# Nanobody variants against GABA type A receptor associated protein like 1

Target, GABA type A receptor associated protein like 1: MKFQYKEDHPFEYRKKEGEKIRKKYPDRVPVIVEKAPKARVPDLDKRKYLVPSDLTVGQFYFLIRKRIHLRPEDALFFFVNNTIPPTSATMGQLYEDNHEEDYFLYVAYSDESVYGKKKALQTRVAAGLGTKEGTLVWH

Starting nanobody, numbered sequentially along the chain: QLQLVESGGGLVQAGGSMRLSCAASGTIDDLVPGWHRQAPGKQRELVAKIFFGIASYDDSVKGRFTISRDNTKNTVYLQMNSLKVEDTAVYYCAALNFDGSGKEYWGQGTQVTVSS

Structure prediction before any mutation:
């Protein structure tokens, strides 16, 4: 998966920061959260999070929904290594199983259940052209 | 500056009950609020925390203590039942930031004394 944080910071910088965070805060895990490519959800204002290890994936999911101001009916999916993580897992367990060599866990979010996919618009009648043409029918 | 103010502490007999309150001067919606305690000569320890309706507890207080929050009042509560002498400590309200800063907000503490 592609993350802007990795493009902005070389590996040795990220690894040193990840190690420092883990040493200073052993009961928390450093997480990078970014919008997946082609996702039609708002961006986060911050991408680096320091998350309590015993927080569930489901609790973190609700935090992110709130920070991007999603309505209850709006879909949101997390991706770790191109897979949707189970909501009952702790963030600590997810980190231990999936952190990268820089000691960060990388999480993407999308309105689509498949990473990087934009929902196909299936219409028999075109409504017009413009930015609203990118609106997808949820299925 | 977010401020946390504890109240409700005092003297209570063993087996009794007490309710602590933590009032926040601003929103704590994006924070993990919780209660910690420090007994004489011991390190501060986590007692309970709550986030998006899910509470977790130290094993020593499970079944006796209940953490809750009132989202409309920016207030967090700790209901303490079946109190024991070993629950005697200064109780601190805390709220932890998620946003990578590692910022912690702490109250001044309230004394809880459980007499035999």
């Amino acid at each position: 998966m592609k993350f802007q944080y990795k493009e902005d910071h070389p590996f040795e910088y990220r690894k040193k920061e990840g190690e420092k965070i883990r040493k200073k805060y052993p009961d928390r895990v450093p997480v990078i959260v970014e919008k997946a490519p082609k996702a039609r959800v708002p961006d986060l204002d911050k991408r680096k999070y320091l998350v309590p290890s015993d927080l569930t994936v489901g609790q973190f999911y609700f935090l992110i929904r709130k920070r991007i101001h999603l309505r209850p009916e709006d879909a949101l999916f997390f991706f770790v290594n191109n897979t949707i993580p189970p909501t009952s897992a702790t963030m600590g367990q997810l980190y231990e199983d999936n952190h990268e060599e820089d000691y960060f866990l990388y999480v993407a979010y999308s309105d689509e259940s498949v990473y990087g996919k934009k929902k196909a618009l299936q219409t028999r009648v075109a409504a017009g052209l413009g930015t609203k043409e990118g609106t997808l029918v949820w299925h | 500056q977010l401020q946390l103010v504890e109240s409700g502490g005092g003297l209570v007999q063993a087996g009794g009950s007490m309710r602590l309150s933590c009032a926040a001067s601003g929103t704590i919606d994006d924070l993990v609020p919780g209660w910690h305690r420090q007994a004489p000569g011991k390190q501060r320890e986590l007692v309970a925390k709550i986030f998006f309706g899910i509470a977790s507890y130290d094993d020593s207080v499970k079944g006796r203590f209940t953490i809750s929050r009132d989202n409309t009042k920016n207030t967090v509560y700790l209901q303490m039942n079946s109190l024991k002498v070993e629950d005697t400590a200064v109780y601190y309200c805390a709220a932890l930031n998620f946003d990578g800063s590692g910022k912690e907000y702490w109250g001044q503490g309230t004394q809880v004394t459980v007499s035999s």

All structures and binding outcomes here are computed predictions, not measurements.

## CDR contacts with the target's helix and loops

The first variant, F52Y+E104D, is predicted to bind about as well as the start, which remains the running best. In the binder's CDR2, F52 lies against target helix residues F62, L63 and K66, and tyrosine keeps the packing with F62 and L63 only. In CDR3, the shorter D104 preserves the salt bridge to target R28, while binder G102 gains a backbone hydrogen bond to target Y25. Retaining the ring and the charge appears sufficient here.

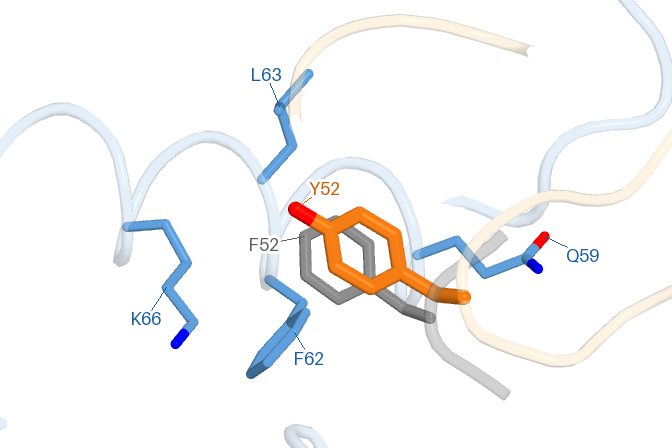
F52Y beside target Q59, F62, L63 and K66, with the old side chain gray, the new one orange and target residues blue. Throughout, dashed lines are the polar contacts of just the one model drawn; a bond that most other predictions lack is treated as absent in the text.

With L31M+S101T, predicted affinity is essentially unchanged, and neither mutation is kept. CDR1 position 31 has no stable target contact as either residue, and CDR3 position 101 only grazes target Y25. Elsewhere, binder G102 gains the hydrogen bond to Y25 and binder D99 loses its packing against target K46, changes that may offset each other.

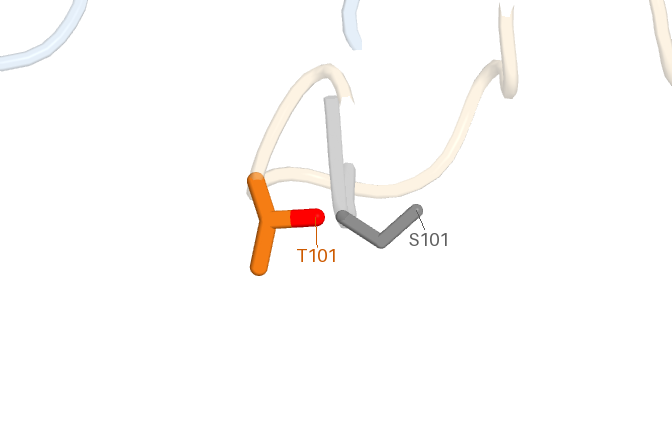
S101T, with no target residue near enough to be drawn.

I54T+D99Q underperforms the running best in silico. Binder I54 in CDR2 originally rests on target Q59, and D99 in CDR3 both packs against target K46 and forms a salt bridge with it. The variant cannot be placed reliably, so its contacts are unknown. A smaller nonpolar surface at 54 or the missing charge at 99 could be responsible.

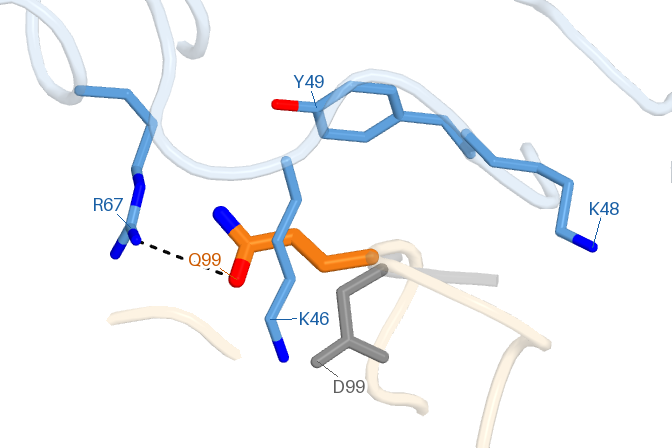
D99Q near target K46, K48, Y49 and R67.

Predicted affinity also falls with F52K+I54N. Both mutations replace hydrophobic CDR2 side chains that cover the target helix at Q59, F62, L63 and K66. No dependable structure emerges, but polar residues probably cover this surface poorly, and lysine would bring a positive charge near K66.

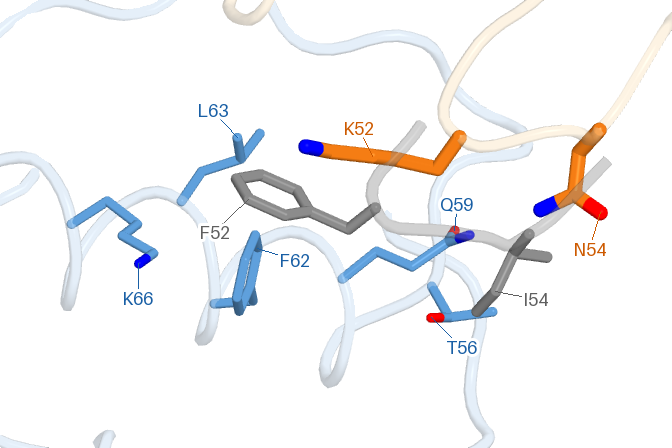
F52K+I54N with target T56, Q59, F62, L63 and K66.

D29N+D99G is less likely to bind than the running best, by the model. It removes the acids that pair binder D29 in CDR1 with target K66 and binder D99 with target K46. The resulting arrangement is uncertain. Lost charge pairing is a plausible cause, although glycine may also loosen CDR3.

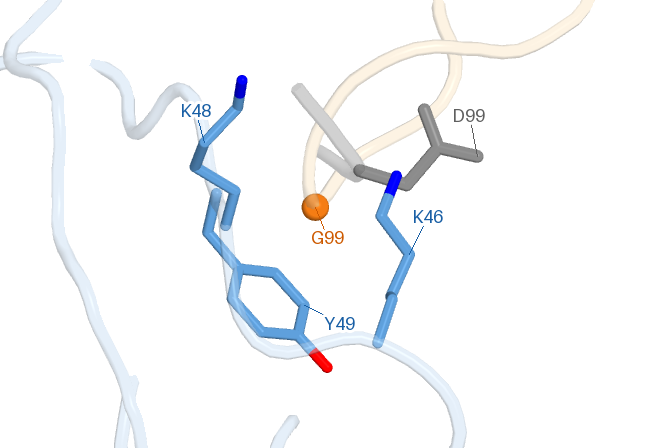
D99G alongside target K46, K48 and Y49.

## CDR2 position 52 and accompanying CDR3 sites

On its own, F52R is predicted to bind worse. The binder's phenyl ring normally meets target F62, L63 and K66, whereas the arginine variant has no well-defined placement. A flexible, positive side chain is presumably a poor match for a hydrophobic patch bordered by lysine.

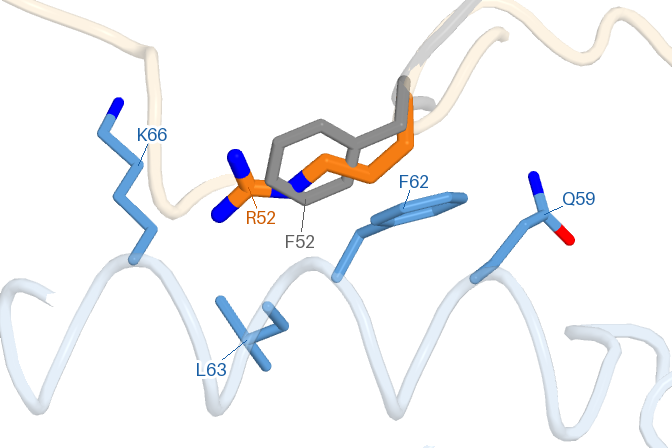
F52R, overlaid on the earlier design's pose, with target Q59, F62, L63 and K66.

F52W likewise lowers predicted affinity. Tryptophan is aromatic, but the model cannot establish whether it retains the helix contacts of F52. Since tyrosine is tolerated in the first variant, the site seems to favor a single six-membered ring over the bulkier indole.

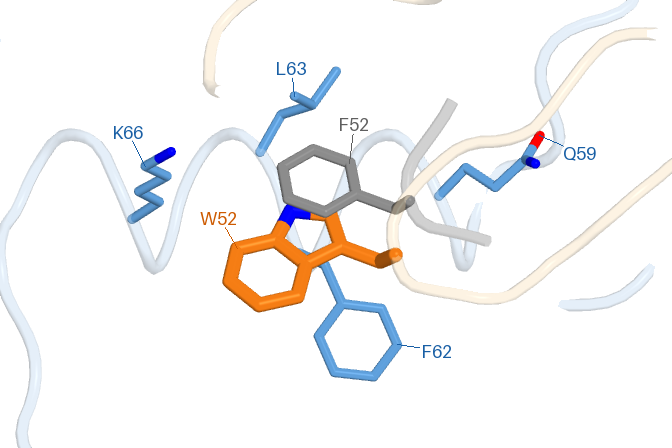
F52W next to target Q59, F62, L63 and K66.

In silico, F52R+L96P underperforms the running best. Besides losing the ring at 52, it replaces the CDR3 leucine that leans on target R28, and the complex is not resolved with confidence. Proline could distort the loop, but F52R is already unfavorable alone, so the effect of L96P is unknown.

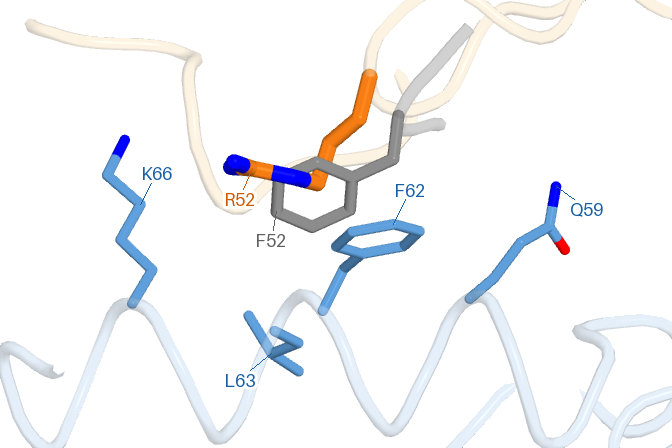
F52R and target residues Q59, F62, L63 and K66.

The model rates F52L+G102I as less likely to bind. Leucine keeps position 52 hydrophobic but lacks the flat face that meets the target helix. Binder G102 skims target Y25, R28 and L50, where a branched side chain might crowd the interface or restrict the loop. Without a reliable structure or separate mutations, either explanation remains possible.

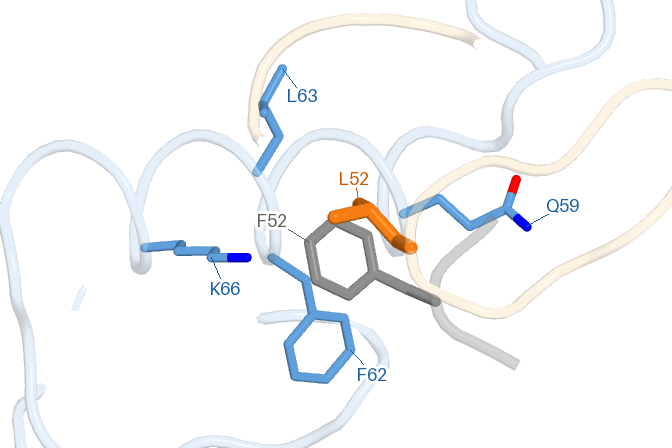
F52L shown with target Q59, F62, L63 and K66.

## The acidic residues of CDR1

For D30Y+G102Q, predicted affinity falls. Binder D30 forms a salt bridge with target R67 that tyrosine cannot reproduce, and glutamine adds bulk where G102 lies close to the target. The new contacts are undetermined. Both variants that replace G102 fare worse, but each also carries another mutation.

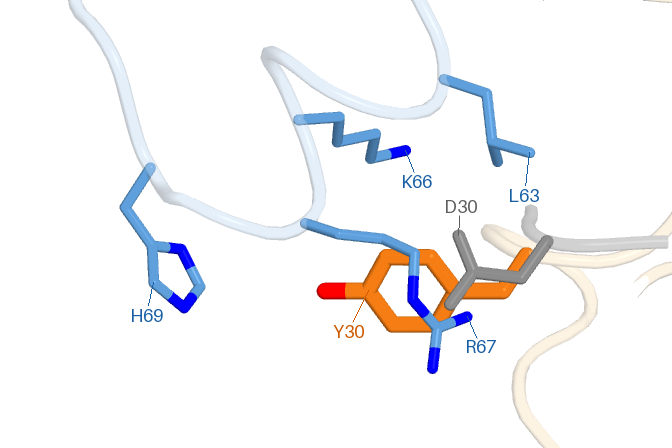
D30Y near target L63, K66, R67 and H69.

D29Y alone is predicted to bind worse, so the start is still the running best. Binder D29 lies against target K66 and pairs with its charge, while the tyrosine variant yields no trustworthy geometry. Together with D29N+D99G, this suggests that a small acid suits position 29.

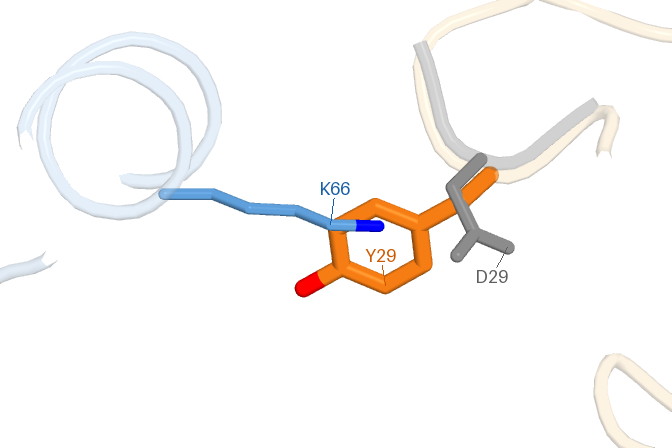
D29Y, superimposed on the earlier design's pose, with target K66.

## The surface around target L63

F98L is predicted to bind far better and becomes the running best. Both residues at this CDR3 position make a backbone-to-backbone hydrogen bond with target strand residue L50 and pack against target P52 and L63. Binder N97 additionally gains a backbone hydrogen bond to target R28. The partners of position 98 do not change, so they do not explain the size of the gain. The smaller, branched leucine may fit this hydrophobic site more comfortably and let the neighboring backbone settle.

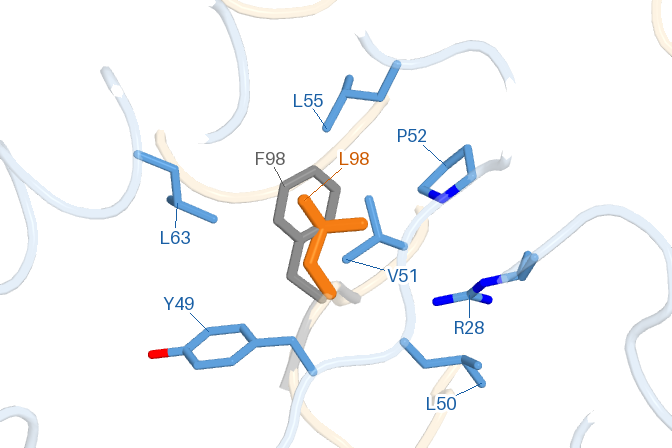
F98L among target R28, Y49, L50, V51, P52, L55 and L63.

Added to the F98L design, D30F+I54G leaves predicted affinity about level and is not carried forward. In the running best, binder D30 packs against target K66 and forms salt bridges with K66 and R67. Phenylalanine trades the charge pairing for packing across target L63, K66 and R67. Glycine at 54 gives up most of the contact with target Q59, and the hydrogen bond from binder N97 disappears. The new packing may compensate for these losses.

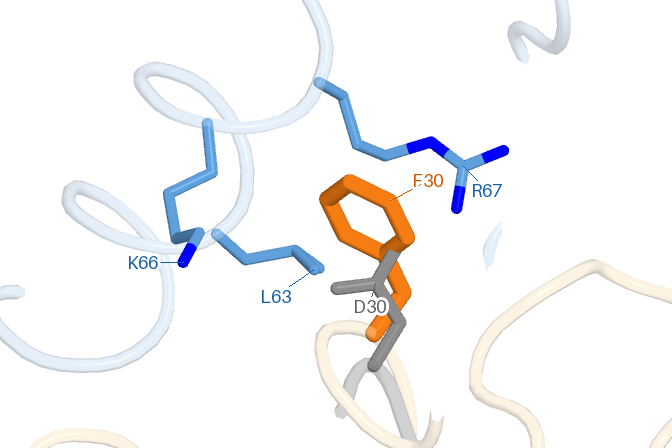
D30F beside target L63, K66 and R67.

Predicted affinity falls sharply with F51T+F52S. Binder F51 covers target L55, Q59 and L63 and makes a backbone hydrogen bond to Q59, while F52 continues the cover over F62, L63 and K66. With small polar residues at both positions, the model finds no convincing binding mode. The paired rings probably form a hydrophobic core of the interface, although the share of F51 is not isolated.

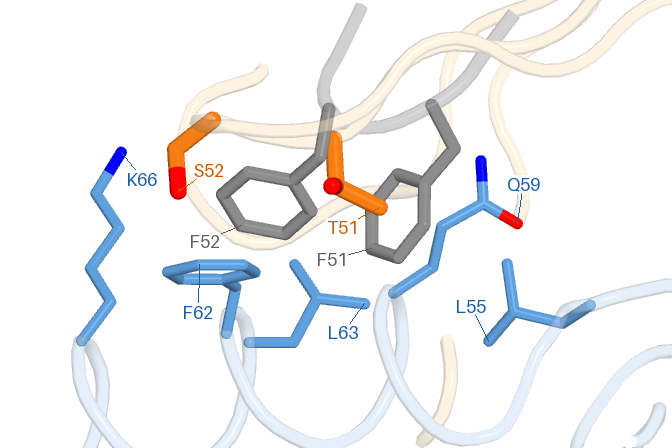
F51T+F52S with target L55, Q59, F62, L63 and K66.

## CDR1 position 30 and the interface margins

D30E+S56K outperforms the F98L design in silico and replaces it as the running best. The longer E30 packs along target L63, K66 and R67, keeping the salt bridge to R67 but not the one to K66. Binder D29 gains packing against K66, and binder N97 loses its hydrogen bond to target R28. In CDR2, K56 only brushes target D54, as serine does, though their opposite charges may attract. Neither mutation can be credited separately.

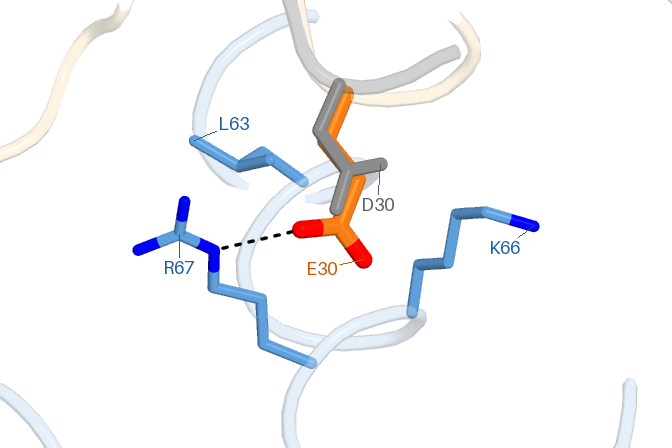
D30E next to target L63, K66 and R67.

With E30D+P33A, predicted affinity rises again, giving a new running best that retains F98L and S56K. The restored D30 keeps the salt bridge to target R67 but loses the packing of glutamate. Binder position 33 in CDR1 has no persistent target contact before or after, so these contacts do not explain the gain. Alanine might act indirectly by relaxing the backbone at the end of the loop.

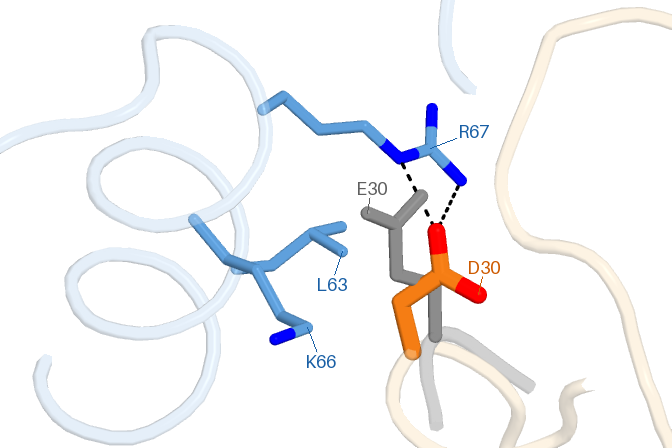
E30D alongside target L63, K66 and R67.

D30G+G100Y is about as likely to bind as the running best, by the model, and is not kept. Glycine at 30 loses the salt bridge to target R67 and scarcely reaches target L63. In CDR3, Y100 preserves the backbone hydrogen bond that glycine makes with target K48, packs against target E17, I21, K48, Y49 and F104, and hydrogen-bonds to E17. These additions may balance the loss in CDR1, but G100Y is not tested alone.

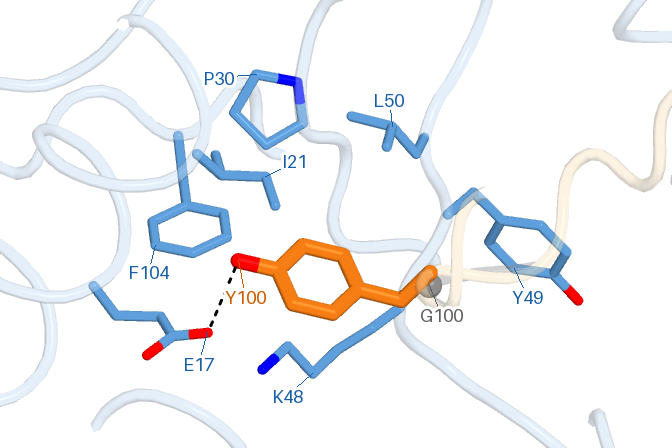
G100Y among target E17, I21, P30, K48, Y49, L50 and F104.

## The whole interface

The best design overall is P33A+S56K+F98L, which is predicted to bind far better than the start and has a confidently modeled interface. In this complex, binder K56 forms a salt bridge with target D54 and a hydrogen bond to its backbone.

Final nanobody: QLQLVESGGGLVQAGGSMRLSCAASGTIDDLVAGWHRQAPGKQRELVAKIFFGIAKYDDSVKGRFTISRDNTKNTVYLQMNSLKVEDTAVYYCAALNLDGSGKEYWGQGTQVTVSS

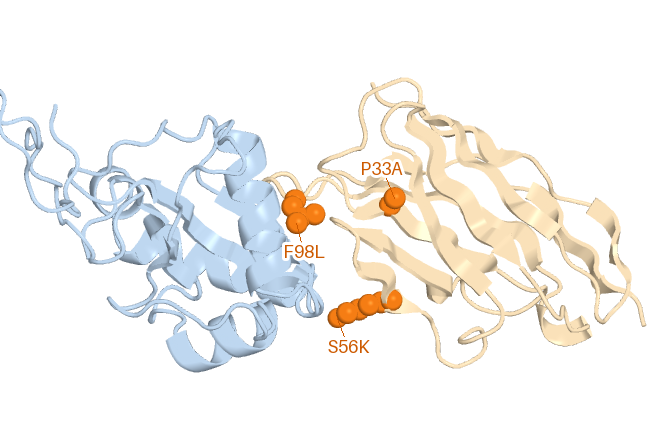
The final complex, with the target pale blue, the binder pale orange and the side chains that differ from the start as orange spheres.

The predictions favor a hydrophobic center around target L63. Binder position 98 gives the clearest gain, with leucine preferred over phenylalanine against target P52 and L63. Binder F51 and F52 cover target L55 and the adjoining helix, with binder I54 beside them on target Q59. The CDR3 backbone at 98 and 100 hydrogen-bonds to the target strand at L50 and K48, while binder L96 rests on target R28 and P52.

Around this center, the predictions favor complementary charges. Binder acids at 29, 30, 99 and 104 face target K66, R67, K46 and R28, respectively, and binder lysines at 49 and 56 face target D54. Position 30 appears permissive, accepting glutamate, phenylalanine or glycine alongside other mutations.

The model disfavors arginine or tryptophan at 52, tyrosine at 29 and, most strongly, small polar replacements for both CDR2 rings. Removing the acid at 99 or enlarging G102 also warrants caution, although that evidence comes only from paired mutations.